# Tuning a helical minibinder against a DUF5667 domain-containing protein

The surface covered by the binder is a largely helical face, rich in aromatic and aliphatic side chains and dotted with charges, together with a hydrophobic N-terminal helix and a C-terminal tail. It belongs to a DUF5667 domain-containing protein from Ignavibacteriota. The binder has 76 residues, arranged as a leading loop and two helices.

Target sequence: MKFINSLIAIVFLSLSLTYAQNSVSPDNTLIKYYSAFLSLNLTHALDEARIIYHLSKEPSFRKDLMENEINKINQRIKDANADIANIIINTTDSKKNEIDKSLKSIDEHLAQVILDINAIHLKLKNDESISKLISDIYAQIDKAENKDHLELKRILNLKSSEDPLLVIPE

Starting binder sequence: SPKRANVAKEDLDAFYVFLLKLRAKVVREIKKANGGEFDRDSEHLARDIVAKIGKKVLNKIAKKALAKQDAEEAAA

Predicted structure:
């Protein structure tokens, strides 16, 4: 990823943080950022699952390309689990009780994605169809993000309009 | 049990400003690389770059706050 590494280097060289002349953040909390990272990881994992589903339907697809794409999803789930852990750490004890059901449901969906990924690796070794497992990966991530994480955001009063990772083209 | 990082308000406010500047810079650089265009693939790439850099910076801020907390607790 030569382009991404160049952008990172350019950003580091150009970042001298001049503190706070016009900085106002009305609801600036750690939990807001970790929830935004979680949404990004899960939505990108959905995009990646959609791509590999279409690839798996081709008459002759390359196993090495499929393995690479599945590994990207696996990494997204690992990063999502880390984001969830940081959400839990930064939630008050009283709010933890309110979000507990949503958290358990997210954990169950993401755990199933990992089981599906492991099954895909075995099926690829045996030249077996993986399309049904890829469809389940998409469904599990979709429920985790668009049902359970959405409810968690509602309980924590985290507004999607204030997502610092939202990039709107001009 | 894992410990909450008590990040100073000033550091979180500086981080917010950093993210806004980072977003703007990333958008400009992607447009340059893409002939002035910024399509849906550009948006996904920009968000991914901003999140990767932003998370690394935020984790360093949180780690520094935890180290300070641990030092203060040991001194007490």
């Amino acid at each position: 990823m030569k382009f991404i590494n160049s952008l990172i280097a350019i950003v580091f060289l150009s970042l001298s943080l001049t503190y706070a002349q016009n900085s106002v953040s009305p609801d600036n909390t750690l939990i807001k950022y970790y929830s935004a990272f979680l949404s990004l990881n899960l939505t990108h994992a959905l995009d990646e699952a959609r791509i590999i589903y279409h690839l798996s339907k081709e008459p002759s697809f390359r196993k090495d390309l499929m393995e690479n794409e599945i590994n990207k999803i696996n990494q997204r789930i690992k990063d999502a689990n880390a984001d969830i852990a940081n959400i839990i750490i930064n939630t008050t004890d009283s709010k933890k009780n309110e979000i507990d059901k949503s958290l358990k449901s997210i954990d169950e969906h993401l755990a199933q994605v990992i089981l599906d990924i492991n099954a895909i690796h075995l099926k690829l070794k045996n030249d077996e169809s993986i399309s049904k497992l890829i469809s389940d990966i998409y469904a599990q991530i979709d429920k985790a993000e668009n049902k359970d994480h959405l409810e968690l955001k509602r309980i924590l009063n985290l507004k999607s309009s204030e997502d610092p990772l939202l990039v709107i083209p001009e | 049990s894992p410990k909450r990082a008590n990040v100073a308000k000033e550091d979180l406010d500086a981080f917010y400003v950093f993210l806004l500047k980072l977003r703007a810079k990333v958008v400009r650089e992607i447009k340059k690389a893409n002939g002035g265009e910024f399509d849906r693939d550009s948006e996904h790439l920009a968000r991914d770059i901003v999140a990767k850099i932003g998370k690394k910076v935020l984790n360093k801020i949180a780690k520094k706050a935890l180290a300070k907390q641990d030092a203060e607790e040991a001194a007490a």

All structures and changes in binding described here come from computational prediction, with no laboratory measurement. Each mutant is made from, and compared with, the best design so far, called the reference. Mutations always refer to the binder.

## 1. R4Y

R4Y is predicted to diminish binding. In the binder's leading loop, R4 hydrogen-bonds to the backbone of target I89 and T91 and rests against target N90. Tyrosine still touches I89 and N90 but makes no such bonds, and binder P2 loses contact with I89. Exposed backbone probably suits arginine's flexible hydrogen-bond donor better than a rigid ring. The starting design remains the reference.

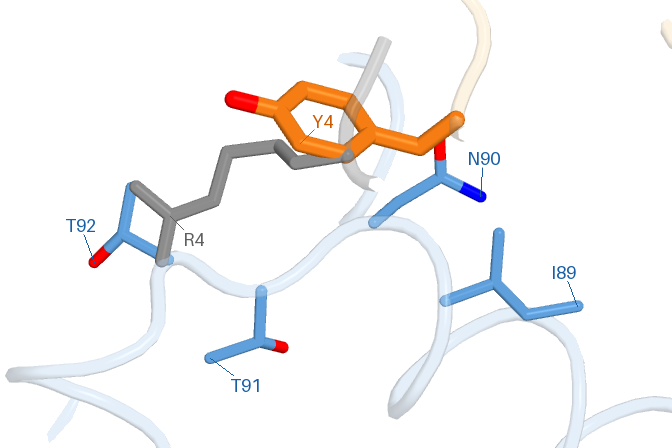
R4Y beside target I89, N90, T91 and T92, with the old side chain gray, the new one orange and target residues blue. Here and below, any dashes link polar atoms that lie close in one sampled model; the discussion ignores those that don't recur across predictions.

## 2. K25E and A51I

This double mutant is expected to be a weaker binder. In helix 2, A51 nestles against target F37, L40 and L165, whereas isoleucine keeps only L40. Position 25, in helix 1, merely grazes the target with either side chain, and binder R4 loses its backbone bonds. A branched residue may be too bulky at 51, though the charge reversal at 25 could also contribute. Neither mutation is kept.

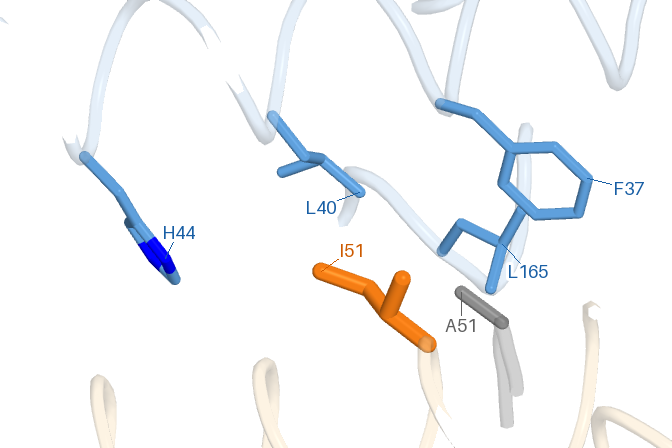
A51I with target F37, L40, H44 and L165.

## 3. E29L and L45Y

Together, E29L and L45Y leave predicted binding essentially unchanged. Leucine at 29, in helix 1, lies against target L7 just as glutamate does, while position 45, in helix 2, trades target I4 for M1. Neither adds much to the contact with the target's N-terminal helix. Binder R4 loses its backbone bonds here too, so that loss need not be costly in itself. The reference stands.

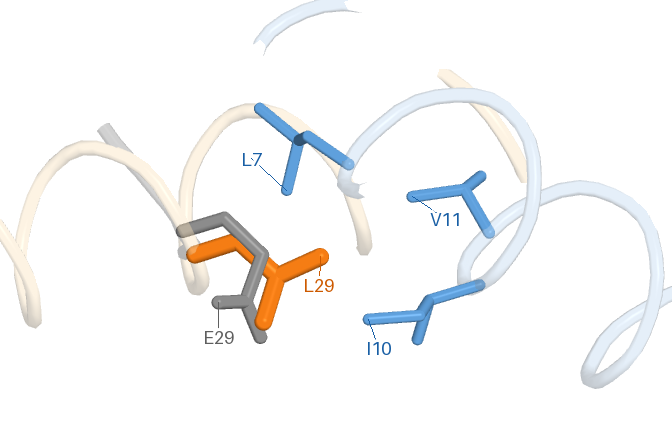
E29L near target L7, I10 and V11.

## 4. E29P and A51V

The mutant carrying E29P and A51V is predicted to bind worse. Proline gives up the contact with target L7 and, lacking a backbone NH, may distort helix 1. Valine at 51 retains target F37 and L40 but loses L165, as isoleucine does. This again suggests limited room at 51, although the proline alone could account for the result. Both are discarded.

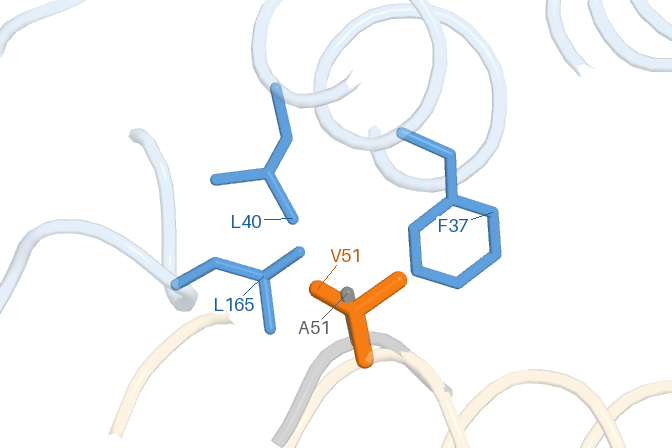
A51V among target F37, L40 and L165.

## 5. A14G and H44R

A14G with H44R is predicted to boost binding. Binder H44, in helix 2, touches and hydrogen-bonds to the target's own H44. Arginine keeps the contact and replaces the hydrogen bond with a salt bridge to target D47, though it also approaches the positive target R76. In helix 1, glycine only brushes target Y19, against which alanine rests. The salt bridge is the more obvious explanation, but the mutations are not tested separately. This mutant becomes the reference.

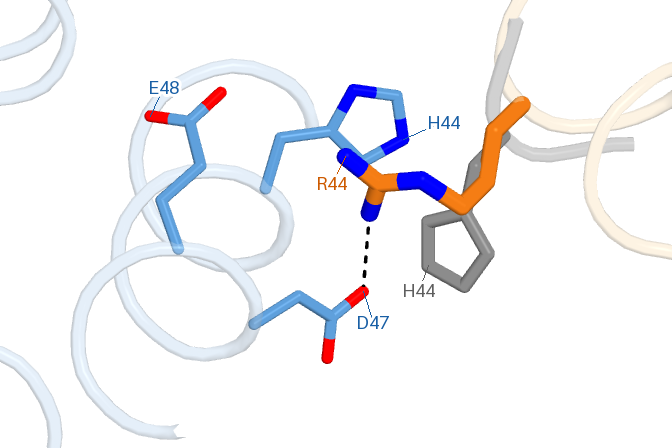
H44R facing target H44, D47 and E48.

## 6. K3P and R23E

Predicted binding diminishes with K3P and R23E. Position 3, in the leading loop, hardly meets target I89 before or after. R23, in helix 1, hydrogen-bonds to the backbone of target P164 and L166, whereas glutamate only skims L166. Binder F38 and A51 also lose contacts with the tail. A negative charge may be unwelcome beside this tail, which carries acidic residues, or the proline may constrain the loop unfavorably. The reference is unchanged.

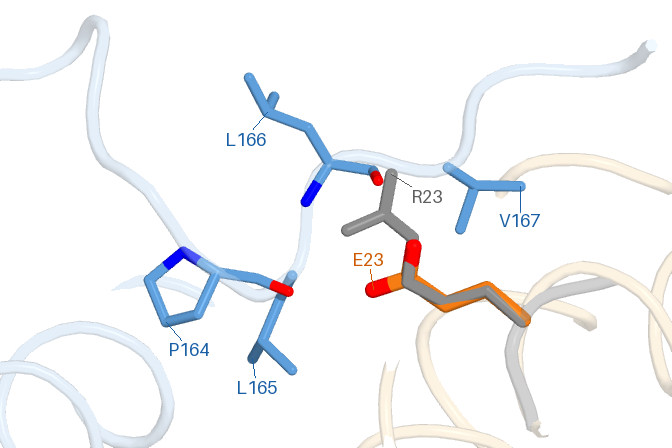
R23E alongside target P164, L165, L166 and V167.

## 7. K31E and L58V

This pair is predicted to bind worse than the reference. L58, in helix 2, reaches a cluster formed by target L30, Y33, Y34 and F37, and the shorter valine touches only Y34 and F37. In helix 1, E31 gains a hydrogen bond to the backbone of target E170 but brings two negative charges together. Poorer hydrophobic filling and charge repulsion are both plausible causes. Neither mutation is carried forward.

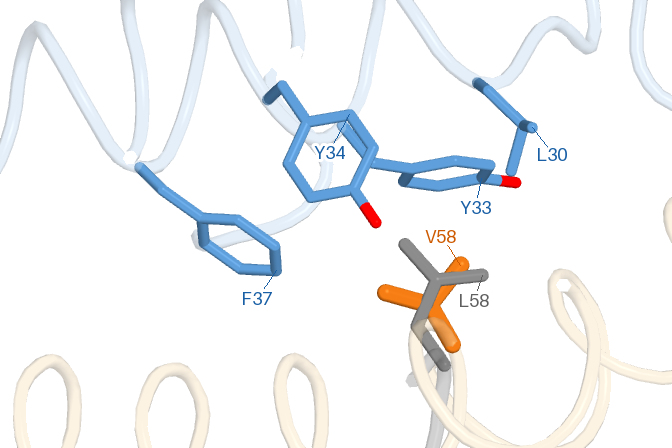
L58V against target L30, Y33, Y34 and F37.

## 8. I49Y and K55M

I49Y and K55M, both in helix 2, are expected to give a weaker binder. I49 sits against target L7 and I8, while tyrosine finds no lasting partner. K55 lays its aliphatic stem on target F37 and forms a salt bridge with target D83. Methionine keeps F37 and adds Y34 but cannot pair with the aspartate. Binder R47 also loses its salt bridge to target D163. The added nonpolar contact apparently fails to repay these losses, and the mutant is dropped.

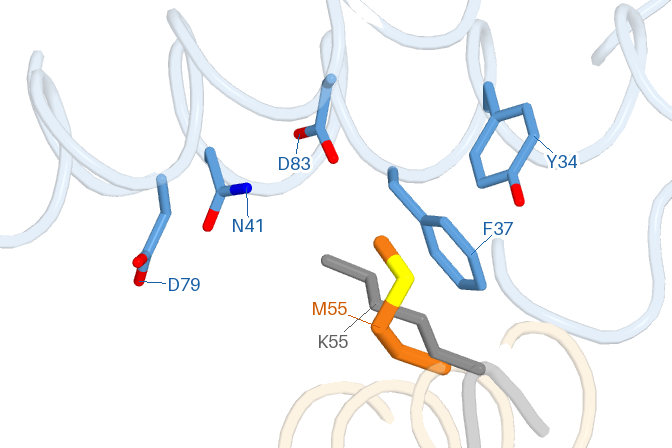
K55M with target Y34, F37, N41, D79 and D83.

## 9. Y16F and R44Y

Combining Y16F with R44Y is predicted to diminish binding. Y16, in helix 1, leans on target V24, but phenylalanine makes only glancing contacts. Tyrosine at 44 stays against target H44 and hydrogen-bonds to target E48, while the salt bridge to target D47 disappears. The result is consistent with a preference for positive charge at 44, but the whole binder shifts on the target, making the cause hard to place. The reference holds.

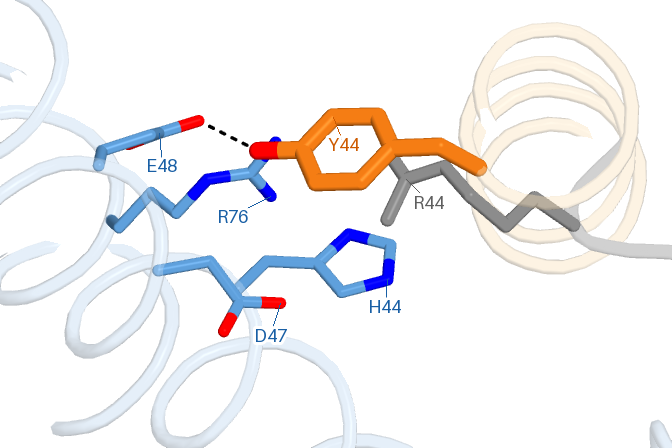
R44Y near target H44, D47, E48 and R76.

## 10. L19H and A46L

The mutant with L19H and A46L is predicted to bind far worse. In helix 1, histidine preserves the contact of L19 with target Y33 and adds hydrogen bonds to Y33 and the backbone of target P164. Position 46, in helix 2, touches target V167 either way. Binder L12, however, loses its hold on target N28. The local contacts do not explain so large a drop; burying a polar ring or crowding the tail may be responsible. Both mutations are rejected.

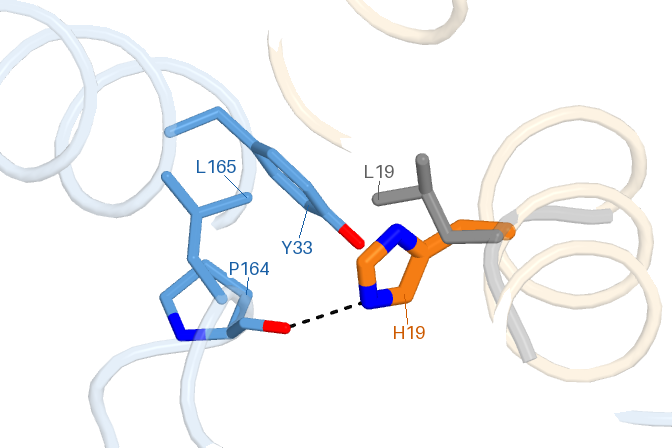
L19H beside target Y33, P164 and L165.

## 11. R23Q

R23Q makes no appreciable difference to predicted binding. Glutamine keeps the hydrogen bond to the backbone of target P164 and loses the one to L166. Positive charge therefore seems unnecessary here, which suggests that mutant 6 suffers from its added negative charge or its proline. The reference retains R23.

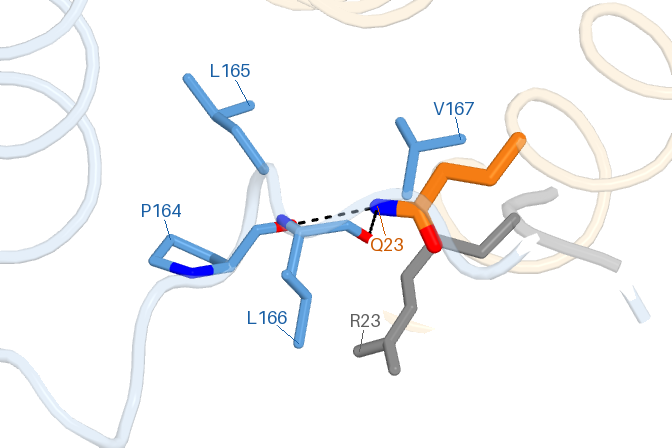
R23Q alongside target P164, L165, L166 and V167.

## 12. V27R and I53Y

V27R with I53Y is expected to be a much weaker binder. In the reference, V27 of helix 1 lies at the fringe of the target's tail, and I53 of helix 2 meets target I8 and V11. The mutant cannot be placed reliably on the target, so its contacts are unknown. Either larger side chain might obstruct the target or disturb the binder's own fold. Neither is retained.

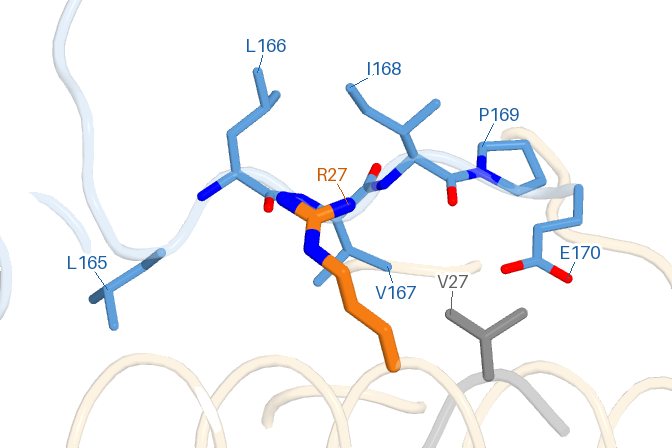
V27R, with the mutant laid onto the reference pose, near target residues L165 to E170.

## 13. L19P

L19P alone is predicted to diminish binding sharply. Leucine contacts target Y33 from within helix 1, and with proline the prediction settles on no trustworthy arrangement. Proline both shortens the side chain and interrupts helical hydrogen bonding, so the damage probably extends beyond one lost contact. L19 stays.

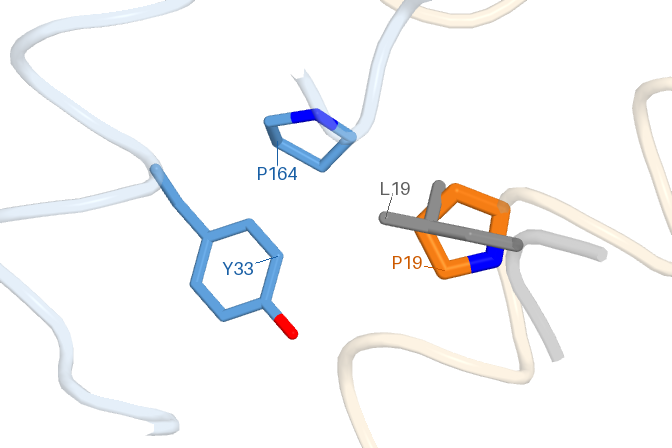
L19P, with the mutant laid onto the reference pose, beside target Y33 and P164.

## 14. A8P and R47Q

The mutant carrying A8P and R47Q is predicted to bind better. In helix 2, R47 touches target L40 and V167, forms a salt bridge with D163 and hydrogen-bonds to the backbone of L165. Glutamine gives up the salt bridge, lies against target L40, H44 and I168, and hydrogen-bonds to target H44 and the backbone of L166. Binder Y16, L19 and R23 also gain contact with target P164.

A neutral amide may link the target's helical face and tail more comfortably. Position 8 has no stable contact either way, but proline could help by stiffening the leading loop. Both mutations enter the new reference.

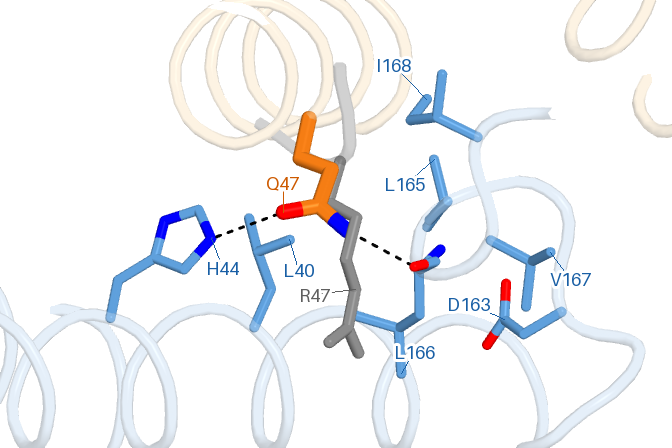
R47Q among target L40, H44, D163, L165, L166, V167 and I168.

## 15. R23A

With R23A, predicted binding stays about level. In the current reference, R23 hydrogen-bonds to the backbone of target P164 and V167 and touches P164, I168 and P169. Alanine makes none of these contacts. Together with R23Q, this shows that a well-connected side chain can contribute little to the prediction. The reference is kept.

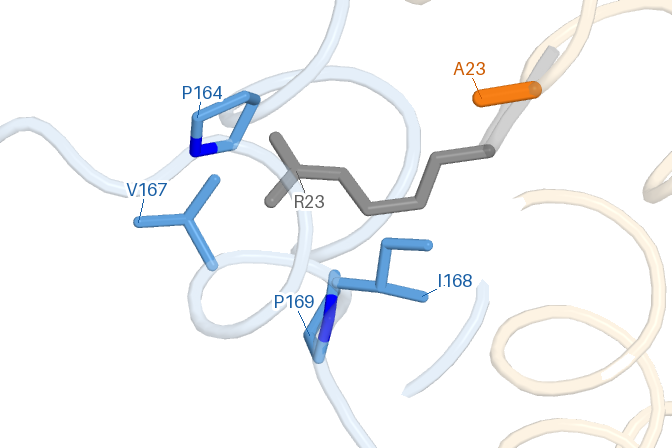
R23A near target P164, V167, I168 and P169.

## 16. K21E and A62R

K21E and A62R together are expected to bind about as well as the reference. Position 21, in helix 1, has no persistent target partner. At 62, in helix 2, arginine reaches target L30 and Y34, which alanine scarcely meets. The binder shifts, however, and its L19 and R23 lose contact with target P164. Gains and losses may cancel, and neither mutation is adopted.

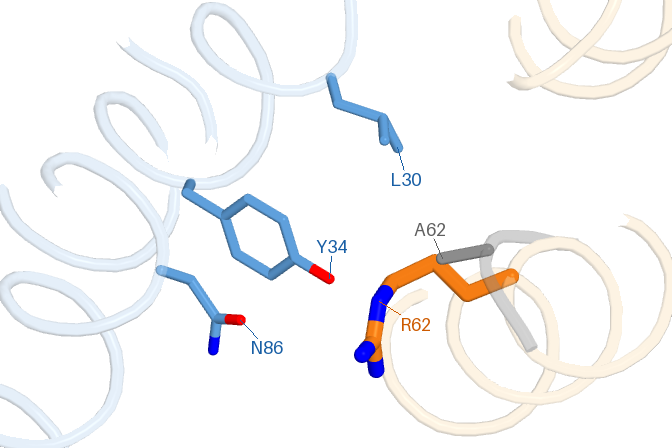
A62R with target L30, Y34 and N86.

## 17. Q47T and D48V

These neighboring mutations, Q47T and D48V, are predicted to diminish binding. Threonine keeps only the contact with target L40, losing glutamine's hydrogen bonds to target H44 and the tail. Valine removes the hydrogen bond from D48 to target H44 and its salt bridge with target R76. Short, branched side chains seem ill suited to this polar patch, though their separate effects are unknown. Binder Q47 and D48 remain.

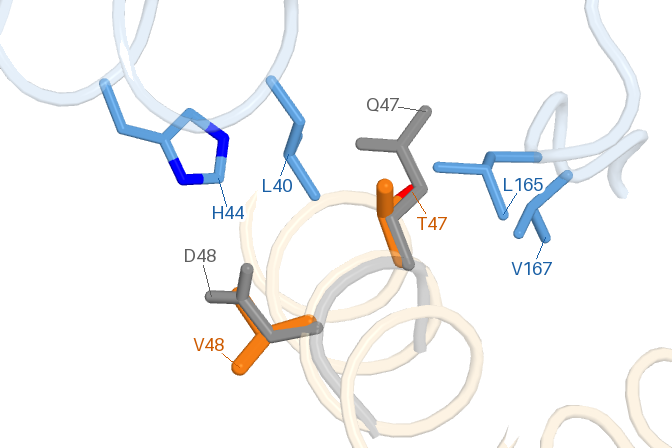
Q47T and D48V, with the old binder laid onto the new pose, near target L40, H44, L165 and V167.

## 18. A62K

A62K is expected to make a stronger binder. Lysine extends along target L30 and Y34, which alanine hardly reaches, and hydrogen-bonds to target Y34 and N86. Binder L12 also gains contact with target Y33. Arginine in mutant 16 reaches the same nonpolar surface without these hydrogen bonds, so lysine's amino group may make the difference, although that mutant also carries K21E. A62K joins the reference.

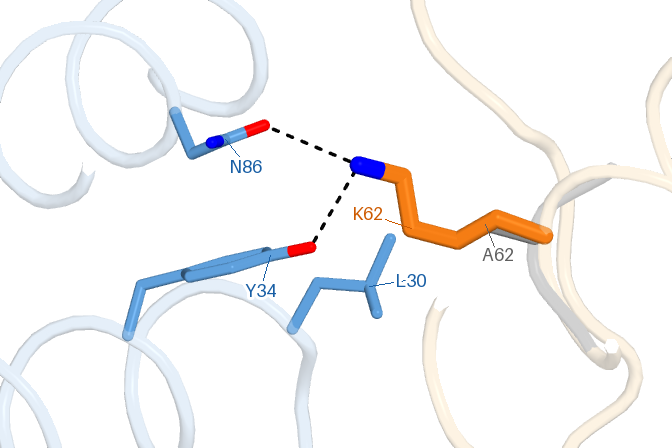
A62K, with the old binder laid onto the new pose, beside target L30, Y34 and N86.

## What the target wants from a binder

Mutant 18 is the best design overall, combining A8P, A14G, H44R, R47Q and A62K. It is predicted to bind far better than the starting design, and its interface is modelled with confidence.

Final binder sequence: SPKRANVPKEDLDGFYVFLLKLRAKVVREIKKANGGEFDRDSERLAQDIVAKIGKKVLNKIKKKALAKQDAEEAAA

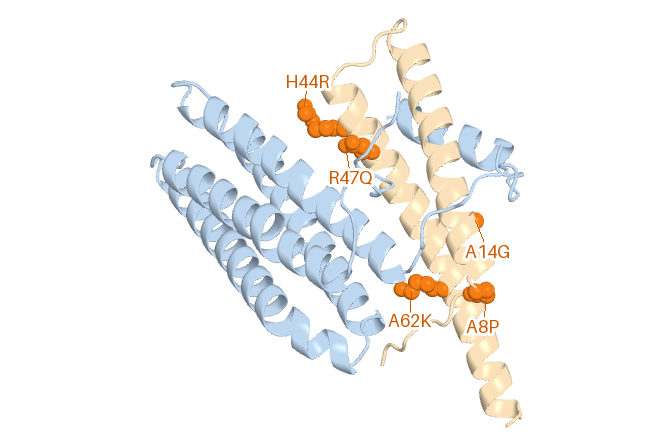
The final complex, with the target pale blue, the binder pale orange and side chains that differ from the start as orange spheres.

The predictions favor a closely fitted nonpolar center. Binder L12, F15, L19 and L58 cover the region around target L30, Y33 and Y34, a small alanine at binder 51 fits against target F37, L40 and L165, and binder I53 meets target I8. Several of these positions are tested only in pairs or not at all, so their individual weights are uncertain.

Around that center, the predictions favor matched polar side chains: binder R44 opposite target D47, a neutral Q47 linking target H44 to the tail, D48 opposite target R76, and K55 opposite target D83. Single mutations give the clearest support to binder K62, which reaches target Y34 and N86, and to arginine over tyrosine at binder 4. Binder position 23 tolerates glutamine or alanine.

The predictions argue against proline within helix 1, especially at 19. Less directly, they disfavor a polar residue at binder 19, branching at 51, shortening at 58, extra bulk at 27, 46, 49 or 53, negative charge near the target's tail, and nonpolar replacements for the binder's salt bridges.